Student: The target is a DUF4157 domain-containing protein from Candidatus Saccharibacteria bacterium.

Target sequence: MSILKILLNLPWSLMAITCAVLSAPHTIMVKNNALIVRVHGFWWYPVKGVRAMTLGNVVLLGKNIKKADLEHEMIHIGQTMREPLIHPLLSLYQTLKYGYKNNKYEQEAYMKAKNRYDA

Starting minibinder: QFFSLMFATFFLQGLLAKMDDDGGDGDLDGDQLEQMLMMMEQMKQVVSLFDPDGYKAVKKMEKKAKKKLKKKQ

Backbone model:
Amino acid sequence: MSILKILLNLPWSLMAITCAVLSAPHTIMVKNNALIVRVHGFWWYPVKGVRAMTLGNVVLLGKNIKKADLEHEMIHIGQTMREPLIHPLLSLYQTLKYGYKNNKYEQEAYMKAKNRYDA
Amino acid sequence: QFFSLMFATFFLQGLLAKMDDDGGDGDLDGDQLEQMLMMMEQMKQVVSLFDPDGYKAVKKMEKKAKKKLKKKQ
């Protein structure tokens, strides 16, 4: 029931669309249950150096995106389809309890996409 | 209320990721650390209802952020 799961994620997706509008969007495509928006930058976000982000069924791609960065974000799409509506809260709980590097959702994405958080 | 929880979820996640990768660099400023502490206090209250081990982990993360904040003052 993919449509129901996408509807359950809609509050997060709408927030992400708002963030996309703030990021000067220039390209939109749809792939694998995701609205993918290429943007000019994330100057409004408190953390600098972010290249991409995913919230709900929306992926935002900034500048200097590598193929592995998109693959990483698409893993998060799979996660939010498995646990619709609650995935962002569960991911935050993982980070709060175990730290970002031990967040199981981030570990899955890094392993499967074989990308690195810039260390 | 619901809307502010959504904002906290998204923003705190990013700030926490940066803090964990921050092996002593100064990328998080004092305002960002104070913002994190306010959001973690709210989340600590929610977590304490469900998981005492989660509460302890949030307190440990909070202490780490407070230590970093003191170094910037």

Tutor: Every structure and effect here is computed by a prediction model, with nothing measured in a lab.

Student: What does binder Leu5 to Phe do?

Tutor: Predicted affinity stays about the same. Leu5 only grazes target Leu89, and the larger ring rests against it, but binder Phe10 loses contact with target Trp44. The gain and loss may cancel, and Leu5 stays.

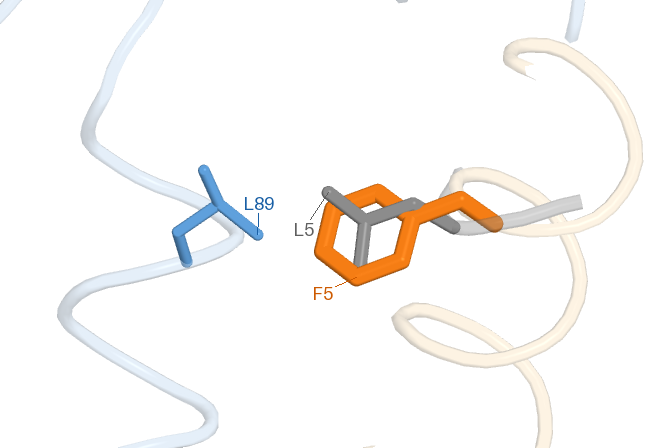
Binder Leu5 to Phe beside target Leu89, with the old side chain gray, the new one orange and target residues blue. Here and below, any dashes link polar atoms that lie close in one sampled model; the text follows the consensus of the predictions, so the two can differ.

Student: And Phe7 to Tyr?

Tutor: The modelled interaction is essentially unchanged. Phe7, in the first helix, lies against target Met15, which Tyr hardly reaches. Meanwhile, binder Leu5 picks up target Leu89 and binder Phe10 picks up target Cys19, perhaps compensating. The edit is dropped.

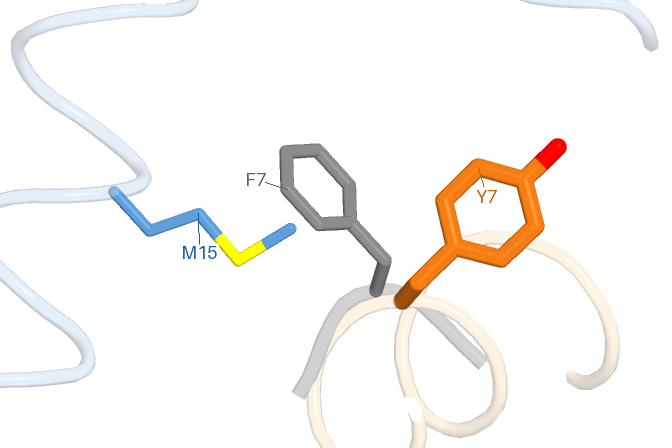
Binder Phe7 to Tyr beside target Met15.

Student: What about Met6 to Tyr with Asp20 to Met?

Tutor: This candidate is less likely to bind, by the model, and has no reliable placement. In the current lead, Met6 nestles against target Pro11, Trp12 and Met15, while Asp20 touches target Tyr100 and hydrogen-bonds to its backbone. A rigid ring may fit poorly at 6, and Met cannot reproduce Asp's bonding, so either edit could be responsible.

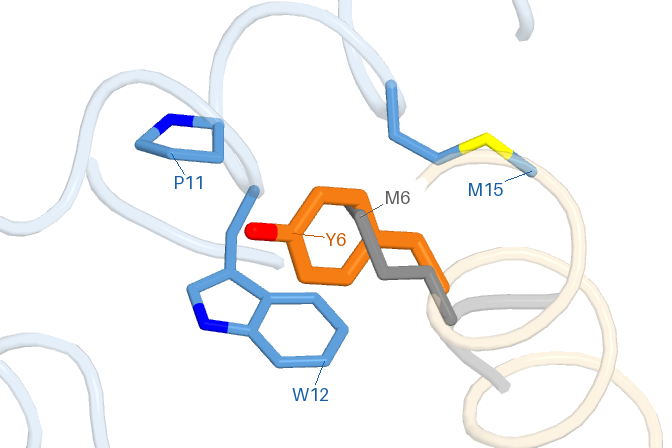
Binder Met6 to Tyr among target Pro11, Trp12 and Met15.

Student: How does Phe7 to Met fare?

Tutor: Predicted affinity increases, and this becomes the current lead. Met7 keeps the contact with target Met15, which gains binder Phe3 as a neighbor and loses binder Phe10. A flexible hydrophobic chain may settle here more easily than either aromatic ring.

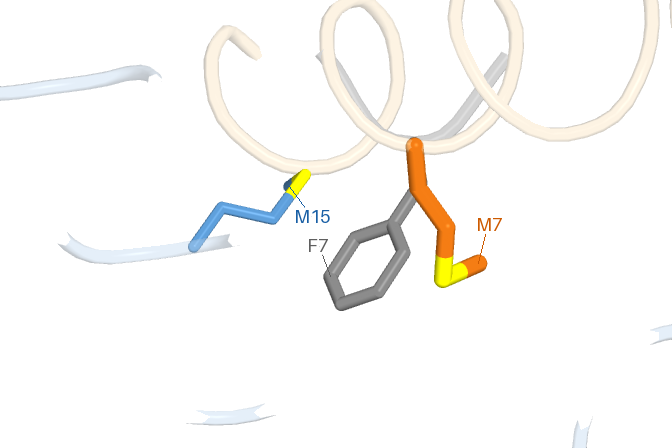
Binder Phe7 to Met next to target Met15.

Student: Suppose we combine Leu15 to Gln, Gln32 to Ile and Met43 to Ile?

Tutor: The modelled interaction gets weaker, with no dependable pose. Leu15 normally covers target Pro46 and Val47, Gln32 hydrogen-bonds to that proline's backbone, and Met43 meets target Leu92. Polar Gln probably suits the greasy loop patch poorly, but the three effects cannot be separated.

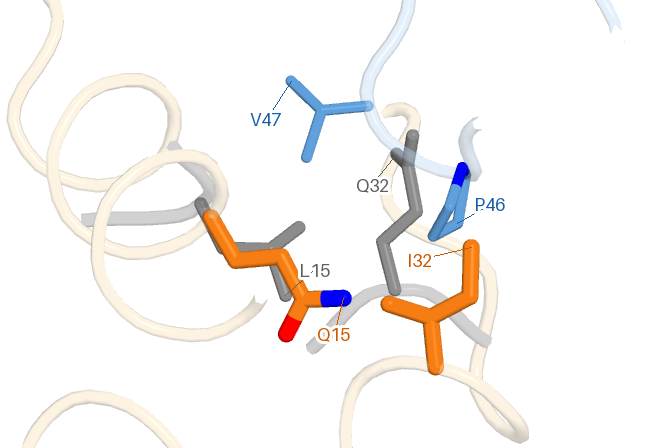
Binder Leu15 to Gln and Gln32 to Ile near target Pro46 and Val47.

Student: And Phe11 to Leu, Gln13 to Ala and Gly54 to Ala?

Tutor: That is expected to be a far weaker binder, and its position is uncertain. In the current lead, Phe11 spans target Trp44, Tyr45 and Pro46. Gln13 hydrogen-bonds to target Ser91 and Thr95 and leans on Leu92, while Gly54 just brushes target Tyr93. Losing an aromatic face and a polar anchor together plausibly costs a lot.

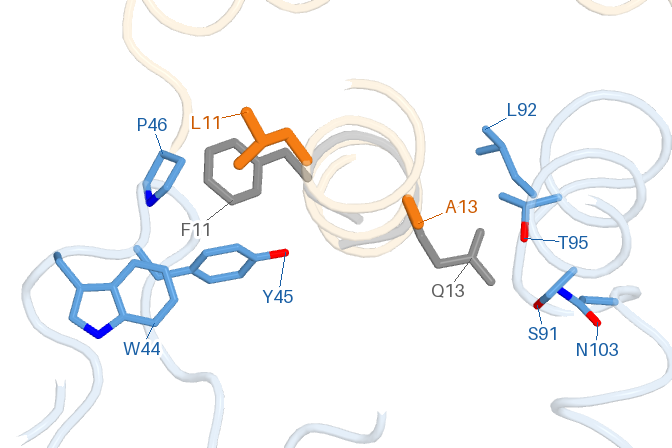
Binder Phe11 to Leu and Gln13 to Ala, with target Trp44, Tyr45, Pro46, Ser91, Leu92 and Thr95.

Student: What happens with Asp21 to His?

Tutor: The modelled interaction gets stronger, so His21 joins the current lead. Asp21, late in the first helix, has no lasting target contact, whereas His reaches target Tyr117 and Asp118. The ring likely adds packing while removing a negative charge near an acidic residue.

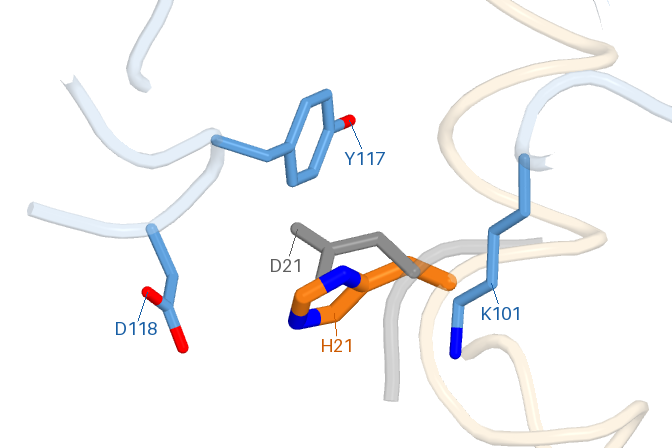
Binder Asp21 to His near target Lys101, Tyr117 and Asp118.

Student: And Leu28 to Phe?

Tutor: Predicted affinity decreases, so Leu28 stays. Neither side chain at this loop position steadily touches the target. Elsewhere, binder Asp20 gains target Gly99 and binder Val47 loses target Tyr93, but these shifts don't clearly explain the result.

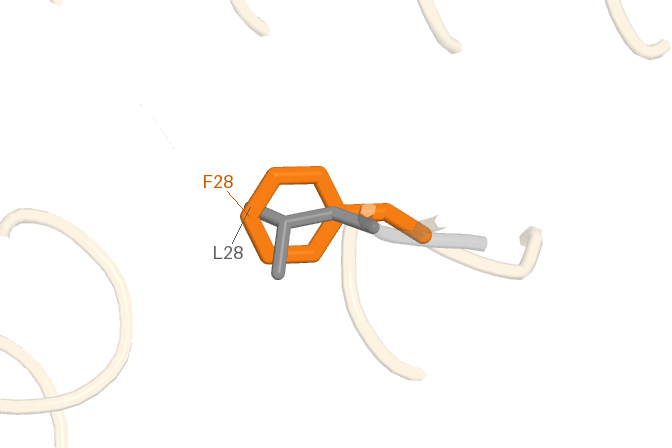
Binder Leu28 to Phe, with no target residue close enough to draw.

Student: What about Lys18 to Ser, Asp20 to Val and Gln35 to Lys?

Tutor: The candidate is far less likely to bind, by the model, which cannot place it reliably. In the current lead, Lys18 lies along target Val47 and Gln35 skims target Pro46. Ser has much less reach than Lys, and Val cannot make Asp20's side-chain hydrogen bond to target Tyr100. Both losses may contribute.

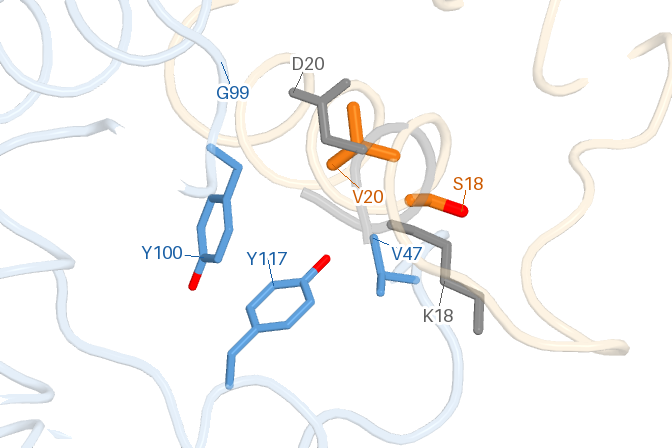
Binder Asp20 to Val and Lys18 to Ser, with target Val47, Gly99, Tyr100 and Tyr117.

Student: How about His21 to Glu with Gln35 to Val?

Tutor: It is expected to be a weaker binder. Glu21 gives up the contacts with target Tyr117 and Asp118, Val35 loses the faint touch on target Pro46, and binder Val47 leaves target Tyr93. This fits the idea that an acid at 21 is unfavorable, though Val35 may share the blame.

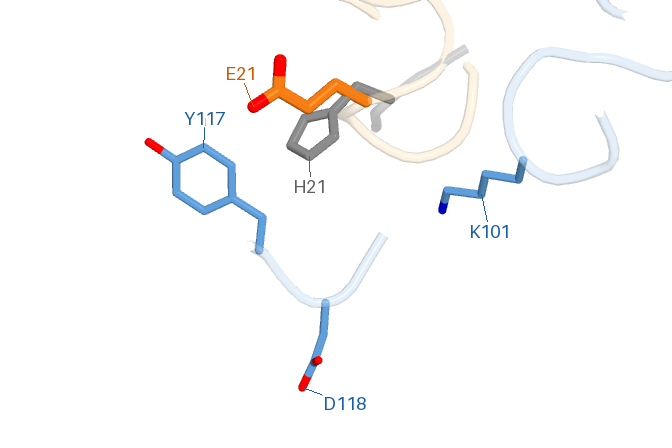
Binder His21 to Glu near target Lys101, Tyr117 and Asp118.

Student: And Leu28 to Phe together with Met61 to Tyr?

Tutor: Predicted affinity increases, and both edits enter the current lead. Tyr61, in the third helix, keeps Met's contact with target Leu96 and adds a hydrogen bond to the backbone of target Thr95. Binder Ala57 also reaches Leu96. Phe28 still has no steady target contact and was unfavorable alone, so Tyr61 probably supplies the gain.

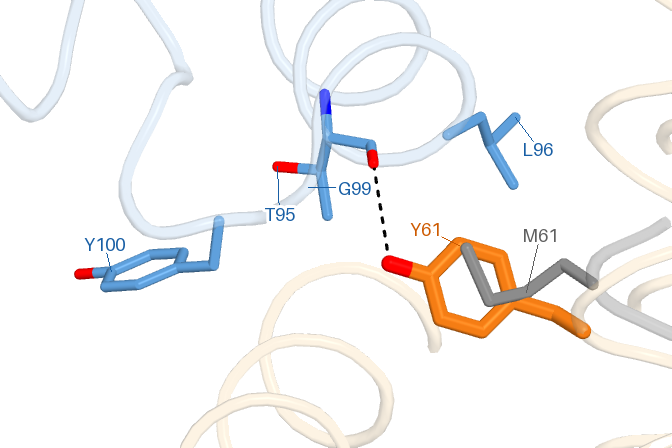
Binder Met61 to Tyr beside target Thr95, Leu96, Gly99 and Tyr100.

Student: What comes of Leu16 to Met, Asp20 to Phe and Gln32 to Asn?

Tutor: The modelled interaction gets much weaker, and no trustworthy pose emerges. The edits disturb Leu16's packing against target Thr95 and Leu96, and the bonds from Asp20 and Gln32 to the target's backbone. This is another hydrophobic replacement for Asp20 that fares badly, although again in company.

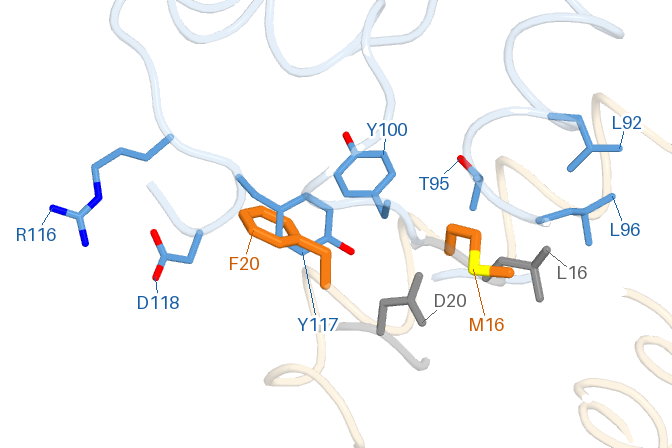
Binder Asp20 to Phe and Leu16 to Met, laid onto the earlier design's pose, near target Leu92, Thr95, Leu96 and Tyr100.

Student: What does Gln13 to Arg do?

Tutor: Predicted affinity holds about level, and Gln13 stays. Arg abandons the hydrogen bonds to target Ser91 and Thr95 and the contact with Leu92, bonding instead to the backbone of target Thr54. One polar anchor apparently substitutes for another.

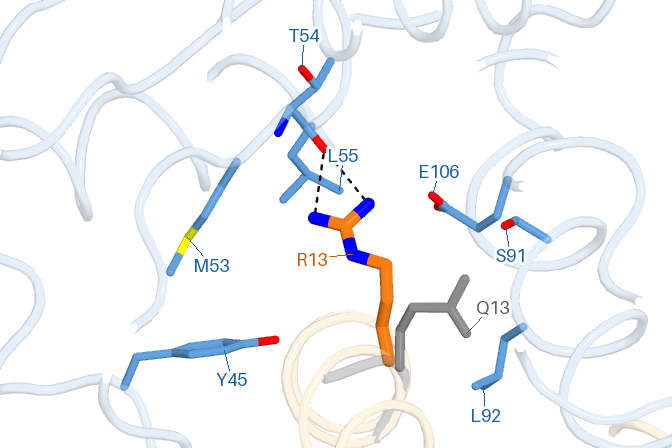
Binder Gln13 to Arg, with target Thr54, Ser91, Leu92 and their neighbors.

Student: And Phe10 to Leu with Ala17 to Ser?

Tutor: The candidate is about as likely to bind, by the model, so neither edit is kept. Leu10 retains target Trp44 and Tyr45, including the backbone hydrogen bond to Tyr45, but trades Met53 and Leu55 for Met15. Ser17 still touches target Tyr100 and adds a hydrogen bond to Tyr117, which might offset the smaller side chain at 10.

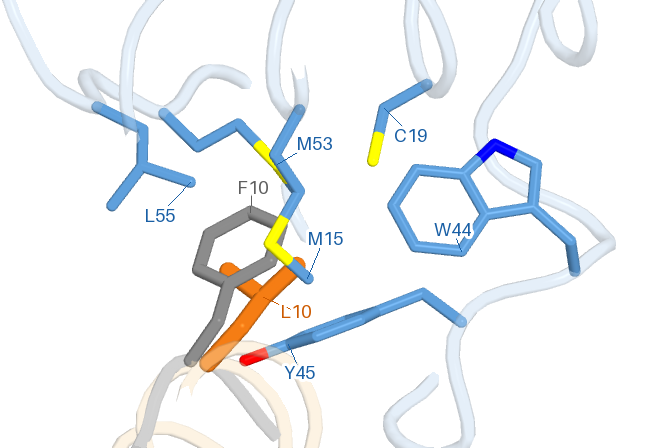
Binder Phe10 to Leu among target Met15, Cys19, Trp44, Tyr45, Met53 and Leu55.

Student: What about Phe11 to Met, Leu15 to Tyr and Gln32 to Leu?

Tutor: Predicted affinity decreases sharply. Met11 keeps target Tyr45 and Pro46 but loses Trp44. Tyr15 only grazes target Tyr45 and Val47, where Leu sat firmly on Pro46 and Val47. Leu32 touches target Pro46 without Gln's hydrogen bond, and binder Tyr61 loses its bond to target Thr95. A looser fit around this target loop seems to unsettle even distant contacts.

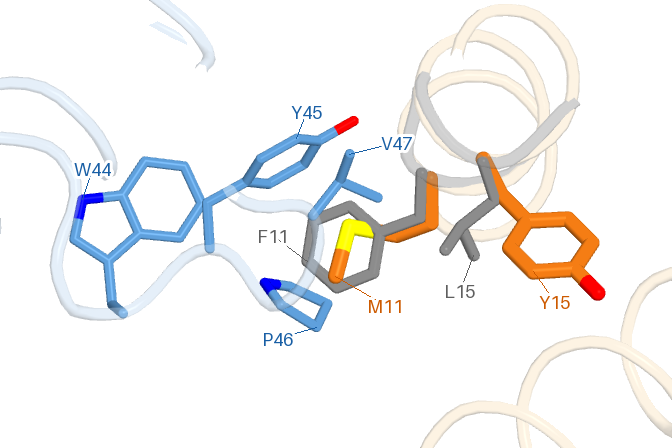
Binder Phe11 to Met and Leu15 to Tyr beside target Trp44, Tyr45, Pro46 and Val47.

Student: And Gln32 to Thr, Phe50 to Ile and Asp53 to Glu?

Tutor: This is expected to be a stronger binder, and all three edits carry forward. Phe50, in the second helix, has no steady target contact, but Ile meets target Leu89, Leu90 and Tyr93. Binder Val46 also gains target Leu89, and binder Ala57 gains target Lys97. Thr32 loses the bond to target Pro46, and loop position 53 has no steady contact before or after. Compact Ile fitting the hydrophobic helix face is a plausible explanation, though it is never tested alone.

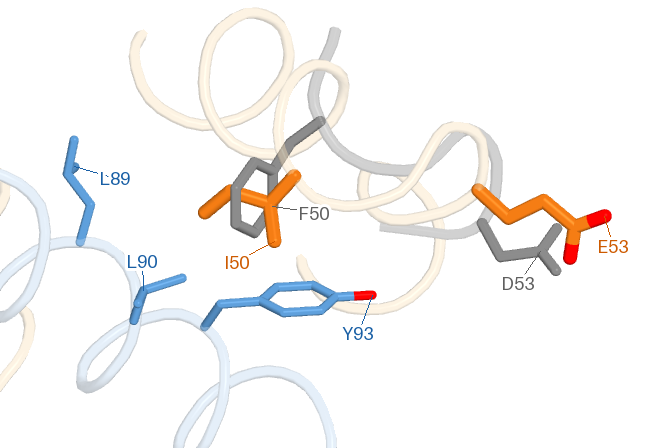
Binder Phe50 to Ile and Asp53 to Glu, with target Leu89, Leu90 and Tyr93.

Student: Which design is best overall?

Tutor: That last candidate, which has a confidently modelled interface and is predicted to bind far more strongly than the start. It carries Met7, His21, Phe28, Thr32, Ile50, Glu53 and Tyr61.

Final sequence: QFFSLMMATFFLQGLLAKMDHDGGDGDFDGDTLEQMLMMMEQMKQVVSLIDPEGYKAVKKYEKKAKKKLKKKQ

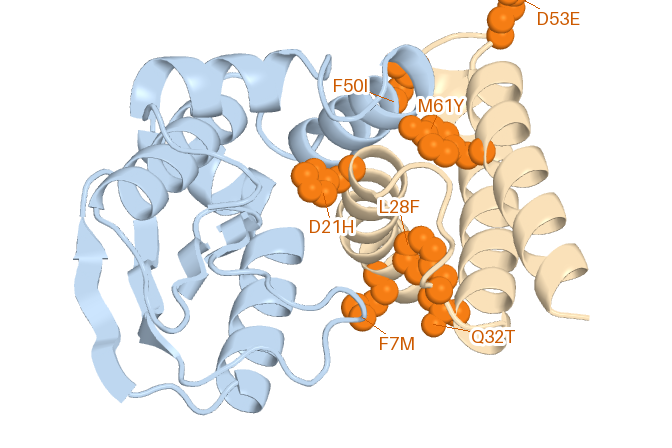
The whole final complex, with the target pale blue, the binder pale orange and side chains that differ from the start as orange spheres.

Student: So what does this target want from a binder?

Tutor: The predictions favor a largely hydrophobic first helix: flexible Met6 and Met7 at target Met15, Phe10 and Phe11 at target Trp44 and Tyr45, Leu15 at target Pro46 and Val47, and Leu12 and Leu16 along target Leu92 to Leu96. Position 10 also accepts Leu, at least alongside Ser17. The other helices extend the coverage, with compact Ile50 near target Leu89 and Tyr93, and Tyr61 both packing on target Leu96 and bonding to Thr95.

The favored design also has polar anchors: Gln13, for which Arg can substitute, Asp20 at target Tyr100, His21 at target Tyr117, and Asp51, which bonds to target Tyr93 and forms a salt bridge with Lys97. Gln32's hydrogen bond appears dispensable.

The predictions argue against an acid at 21, a hydrophobic residue at 20, and replacing Phe11 or Leu15, though the last two warnings rest entirely on combined edits.